User: The target is a DUF2442 domain-containing protein from Lachnospiraceae, possibly just one domain of it: MFHTIKSIKPLNDYILLATFTDNTVKIYDVKPLFTTIDAFKSLQHTPGLFEQVKVDVGGYGISWNDYLDLSCDDIREKVIIQDKEKIFKYA

The starting binder is a nanobody: EVQLVESGGGLVQPGGSLRLSCAASGRTSSLKLMAWFRQAPGQEREFVAGIILRQDVTLYADSVRGRFTNSRDNSKNTLYLQMNSLRAEDTAVYYCAAVDTLFGVDVQNPDYWAYWGQGTLVTVSS

Where do they meet?

Advisor: Numbering sequentially along each chain, the nanobody's CDR3 runs beside a target strand, making backbone hydrogen bonds with V25, I27 and D29. CDR2 lies against target L11, N12, D13 and L17, and both CDR1 and CDR2 reach target I27. All structures and outcomes here are model predictions, so experiments could show something different.

User: In the model, does D to E at position 106 tighten or loosen the complex?

Advisor: It tightens the modelled complex, and this candidate becomes the incumbent, the design to beat. In CDR3, D106 only grazes target V25 and K26, whereas E106 rests against T24 and K26. The extra methylene probably gives it the reach to lie along the strand, while keeping a negative charge near the lysine.

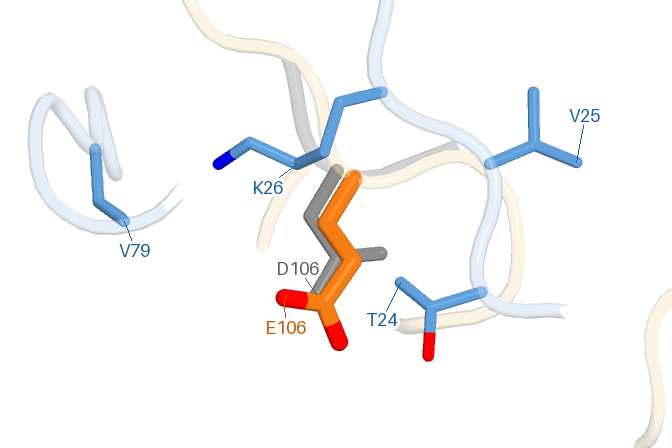
D to E at position 106 near target T24, V25 and K26, with the old side chain gray, the new one orange and target residues blue. Dashes in these pictures mark polar contacts in a single prediction; the text goes by what most predictions agree on, which may be fewer bonds.

User: Assess whether I to L at position 52 damages binding.

Advisor: It doesn't; predicted binding is about the same, so the incumbent stays. Either isomer at this CDR2 position contacts target I27, which suggests that the exact branching matters little.

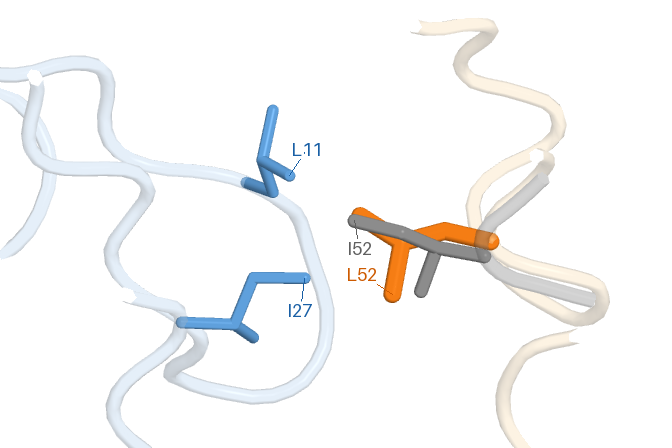
I to L at position 52, with target L11 and I27.

User: Briefly: L to I at position 33, I to Y at position 52 and V to A at position 99, and binding?

Advisor: They impair predicted binding severely. Binder L33 and I52 both lean on target I27 in the incumbent, while V99 has no lasting target contact. The candidate yields no reliable binding arrangement, so there are no new contacts to read. Tyrosine may crowd the space beside I27, but any of the changes could be responsible.

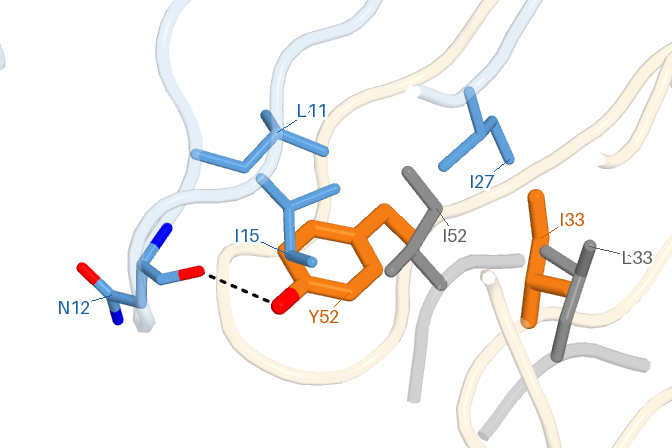
I to Y at position 52 and L to I at position 33, with target L11, N12, I15 and I27.

User: Do L to Y at position 59 and V to T at position 105 tighten or loosen the modelled complex?

Advisor: They loosen it greatly in the prediction, again leaving no trustworthy placement. In the incumbent, binder L59 sits on target L17, and the backbone of V105 bonds to target I27. Both changes bring a hydroxyl close to hydrophobic residues, a possible cost, but their effects can't be separated.

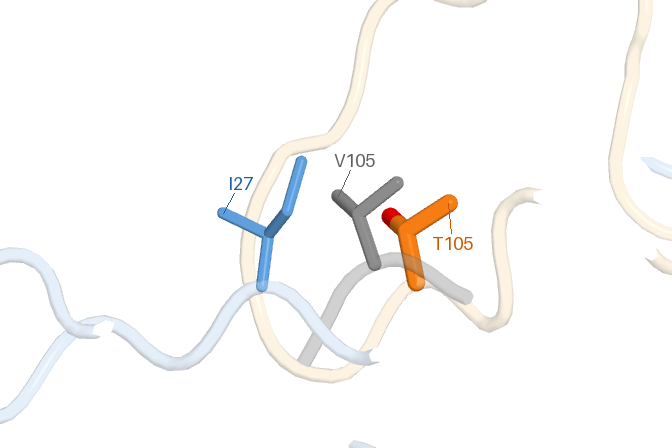
V to T at position 105, with target I27.

User: Does F to Y at position 103 damage binding?

Advisor: It doesn't; computed binding holds steady, and the change is not kept. Binder F103 touches target Y28, D29, P32 and I80, while Y103 retains only D29 and P32. The contacts don't explain why that loss costs so little.

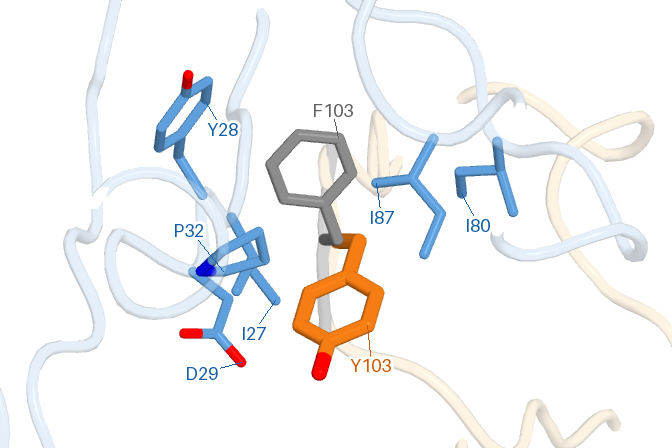
F to Y at position 103, with target Y28, D29, P32 and I80.

User: Briefly: Q to F at position 55 and binding?

Advisor: It sharply impairs predicted binding. Q55, in CDR2, lies against target L11 and N12 and hydrogen-bonds to the N12 backbone. Phenylalanine keeps the packing and adds target I15, but cannot make that bond, and binder V57 loses contact with target L11. Extra hydrophobic contact apparently fails to repay a lost polar anchor and a displaced neighbour.

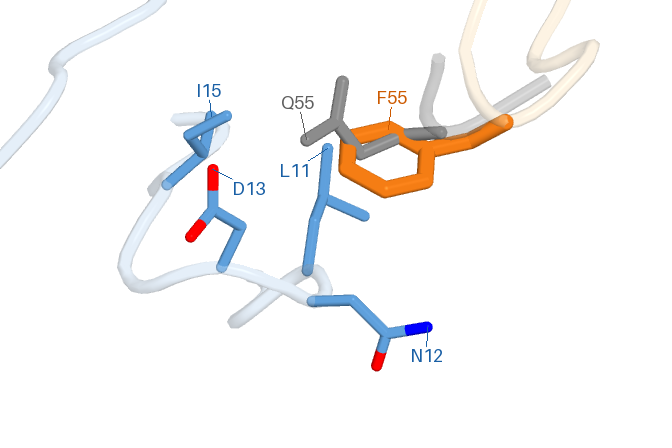
Q to F at position 55, with target L11, N12, D13 and I15.

User: Do I to L at position 52, G to N at position 104 and W to Y at position 113 tighten or loosen the complex?

Advisor: They tighten it in the model, and all three pass into the new incumbent. Binder G104 can bond to target K26 and I27 only through its backbone. N104 keeps the I27 bond, hydrogen-bonds to K26 and the E77 backbone, and nestles against Y28. Binder L52 still meets target I27, and neither residue at 113 holds a steady contact. The gain comes despite binder L33, Q55 and F103 losing packing against target I27, N12 and D29, respectively. The asparagine is the likeliest contributor, though it is not tested alone.

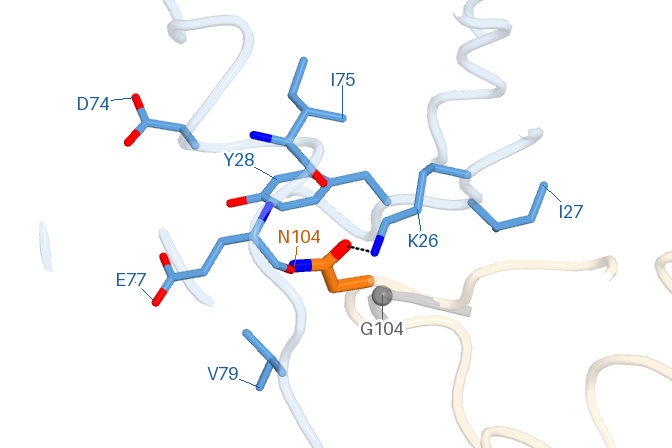
G to N at position 104, with target K26, I27, Y28 and E77.

User: Assess whether Q to F at position 55, N to S at position 104 and N to S at position 109 damage binding.

Advisor: They do; predicted binding suffers badly. F55 again trades hydrogen bonding at target N12 for contact with I15. The shorter S104 still bonds to target K26 and I27 but misses Y28 and E77, and S109 gives up a faint touch on target K78. Binder V57 and L59 lose their packing and L102 its backbone bond to target D29, although F103 regains contact there. Since F55 is so costly alone, the serines can't be judged.

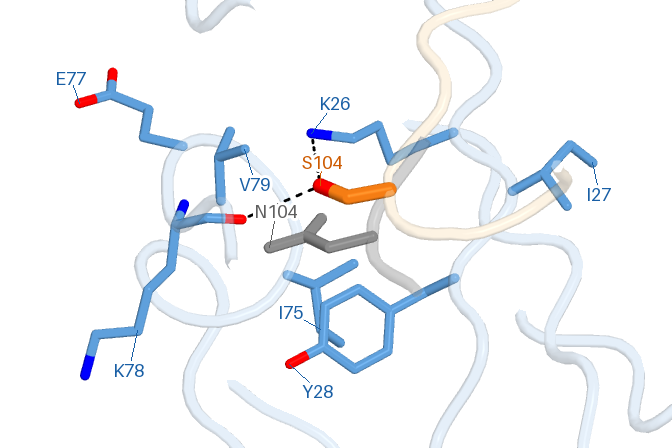
N to S at position 104, with target K26, I27, Y28 and E77.

User: Briefly: N to M at position 104 and Y to E at position 113, and binding?

Advisor: They impair it heavily in the prediction, and the nanobody shifts. M104 touches target Y90 instead of K26, I27, Y28 and E77. Binder L102 loses its backbone bond to target D29, and Y112 leaves target K78. Position 113 has no steady contact either way. A long nonpolar side chain plausibly unsettles the strand pairing, though the glutamate could also affect the loop.

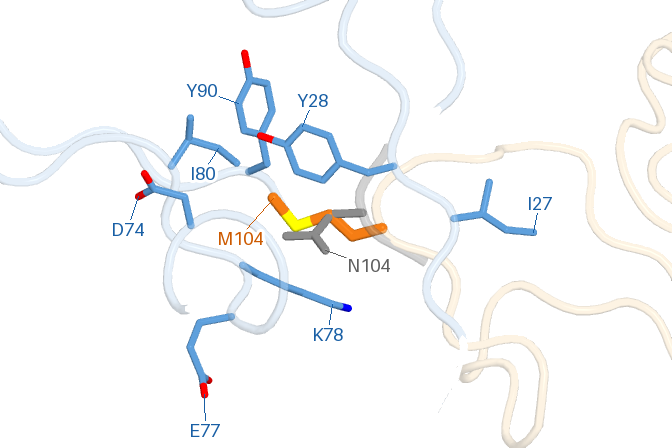
N to M at position 104, with target I27, Y28, E77 and Y90.

User: Does A to D at position 114 tighten or loosen the complex?

Advisor: Neither; the modelled strength is essentially unchanged, and the incumbent stands. Binder A114 only skims target Q82 and K86, and D114 settles on nothing, while binder Y112 loses contact with target K78. Nearby lysines seem insufficient to make an added negative charge useful.

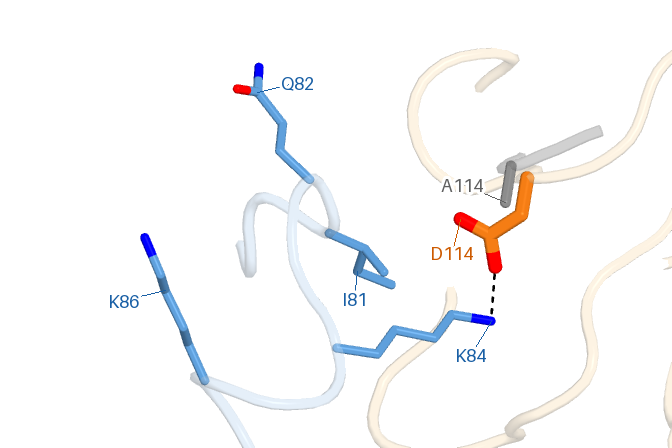
A to D at position 114, with target Q82, K84 and K86.

User: Assess whether L to F at position 33 and D to T at position 100 damage binding.

Advisor: They don't; predicted binding improves, and both are carried forward. L33 in CDR1 no longer reaches the target consistently, but the larger F33 meets target I27. Binder D100 has no stable contact, and T100 just brushes target E85. The nanobody shifts, and its Q55 regains packing on target N12. Better cover for I27 and removal of a negative charge near E85 could both contribute.

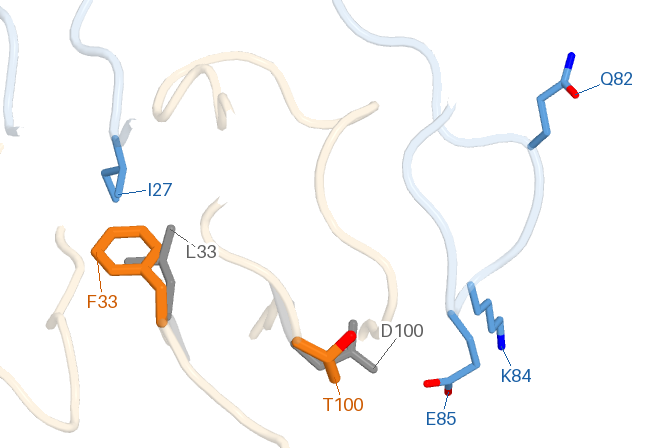
L to F at position 33 and D to T at position 100, with target I27 and E85.

User: Briefly: F to V at position 33 and binding?

Advisor: It impairs computed binding, so F33 stays. Valine scarcely reaches target I27. Binder V105 gains packing on I27 and Q55 a hydrogen bond to target N12, but Q55 packs less well there and R54 loses packing on target D13. This single change suggests that position 33 benefits from enough bulk to span the gap.

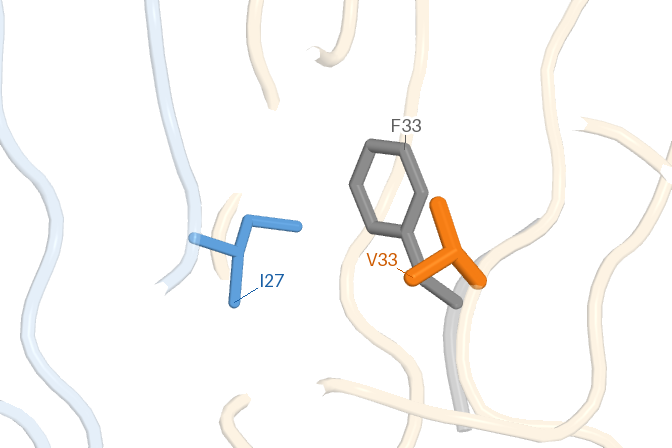
F to V at position 33, with target I27.

User: Do E to S at position 106, Q to M at position 108 and Y to M at position 112 tighten or loosen the complex?

Advisor: They loosen the modelled complex and are dropped. S106 swaps packing on target T24 and K26 for a hydrogen bond to K26, which binder N104 now also rests on. Q108 bonds to the backbone of target N23 and V25, whereas M108 hardly touches that stretch. Y112 lies on target V79 and bonds to its backbone, while M112 disengages. The lost backbone partners are a reasonable explanation, but no change is isolated.

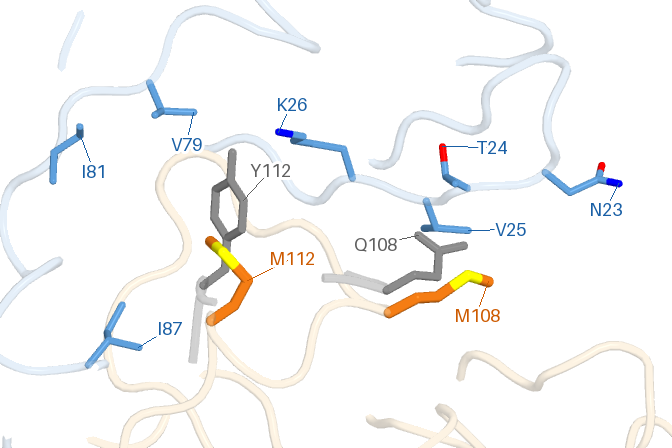
Y to M at position 112 and Q to M at position 108, with target N23, T24, V25 and V79.

User: Do L to M at position 52 and V to T at position 105 damage binding?

Advisor: They do; predicted binding suffers, and the incumbent remains. M52 adds target L11 and L17 to the I27 contact, T105 keeps the backbone bond to I27, and binder F103 picks up target D29. These contacts don't account for the decline. T105 appears in an earlier weakened candidate too, which makes it suspect, but it always has company.

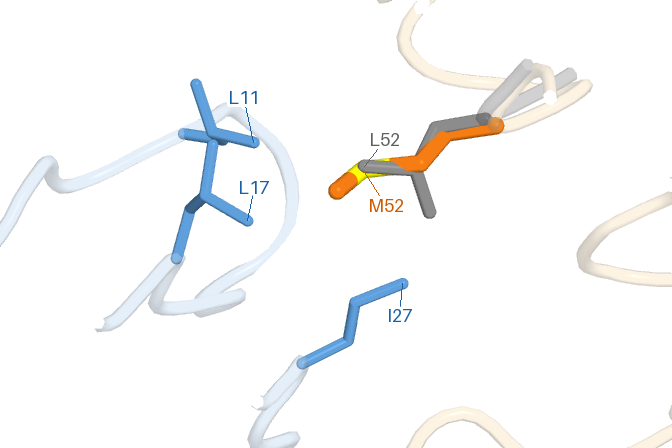
L to M at position 52, with target L11, L17 and I27.

User: Briefly: T to N at position 101 and A to D at position 114, and binding?

Advisor: No appreciable effect is predicted, and neither is kept. Binder T101 and A114 only graze target I87 and K84, respectively, and their replacements make no steady contact. Both seem peripheral.

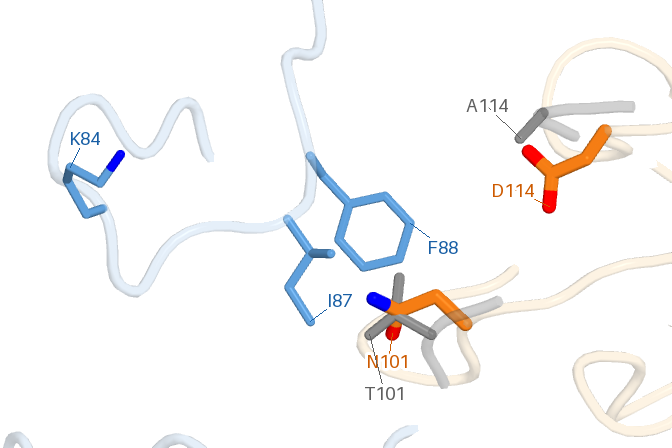
T to N at position 101 and A to D at position 114, with target K84 and I87.

User: Do Q to Y at position 55 and N to G at position 104 tighten or loosen the complex?

Advisor: They loosen it drastically in the model. Y55 leaves target L11 and N12 to touch I15 and hydrogen-bond to D13. G104 keeps backbone bonds to target K26 and I27 but loses Y28 and E77. The nanobody moves, and its R54 loses packing on target D13. The result fits a dislike of rings at 55, though removing the asparagine may share the blame.

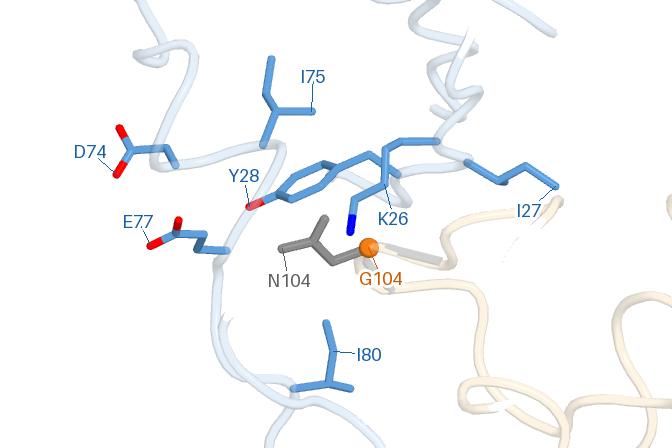
N to G at position 104, with target K26, I27, Y28 and E77.

User: Assess whether L to V at position 102 and Y to G at position 113 damage binding.

Advisor: They do; expected binding falls, and the incumbent stays. V102 keeps target I27 and the backbone bond to D29 but no longer reaches I15. G113 loses a light touch on target I81, the nanobody shifts, and its F103 gains contact with target D29. Reduced hydrophobic cover or a floppier CDR3 could each explain the drop.

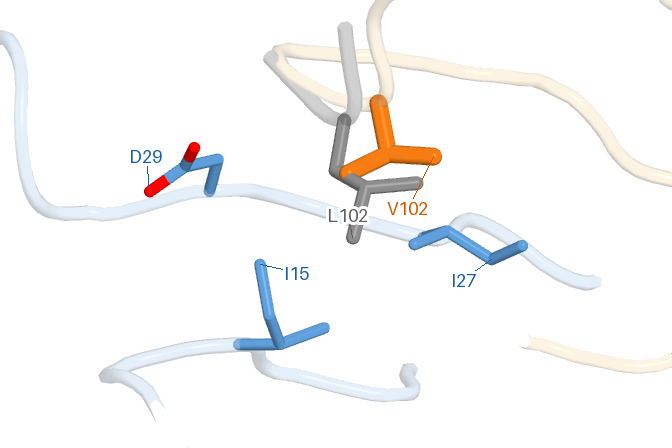
L to V at position 102, with target I15, I27 and D29.

User: Which design comes out best, and what does this target want?

Advisor: The best is predicted to bind far better than the start, with a confidently modelled interface. It carries F33, L52, T100, N104, E106 and Y113: EVQLVESGGGLVQPGGSLRLSCAASGRTSSLKFMAWFRQAPGQEREFVAGILLRQDVTLYADSVRGRFTNSRDNSKNTLYLQMNSLRAEDTAVYYCAAVTTLFNVEVQNPDYYAYWGQGTLVTVSS

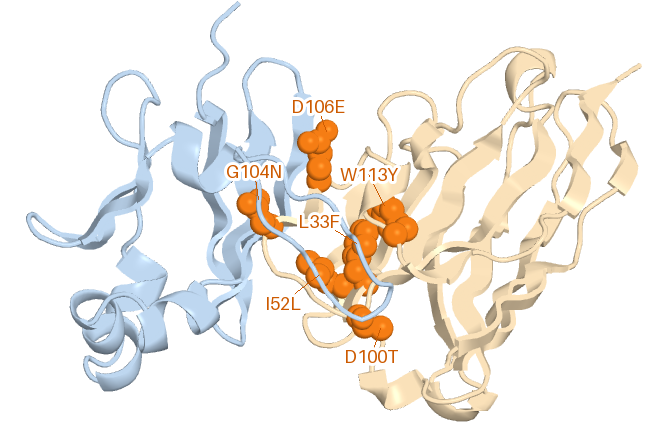
The final complex, with the target pale blue, the binder pale orange and side chains that differ from the start as orange spheres.

The predictions favor a CDR3 whose backbone pairs with target V25, I27 and D29, with hydrophobic side chains gathered around I27: a bulky F33, leucine or isoleucine at 52, L102 and V107. Binder V57 and L59 cover target L11 and L17, and R54 forms a salt bridge with target D13.

They also favor polar side chains that reach target backbone: Q55 to N12 most clearly and, on evidence from combined changes, N104 to E77, Q108 to N23 and V25, and Y112 to V79. At binder position 106, glutamate does better than aspartate beside target T24 and K26. Position 103 accepts either phenylalanine or tyrosine, and 101 and 114 tolerate the polar changes tried.

The predictions argue against aromatic rings at 55 and a small side chain at 33 and, less certainly, against methionine at 104 or 108 and threonine at 105.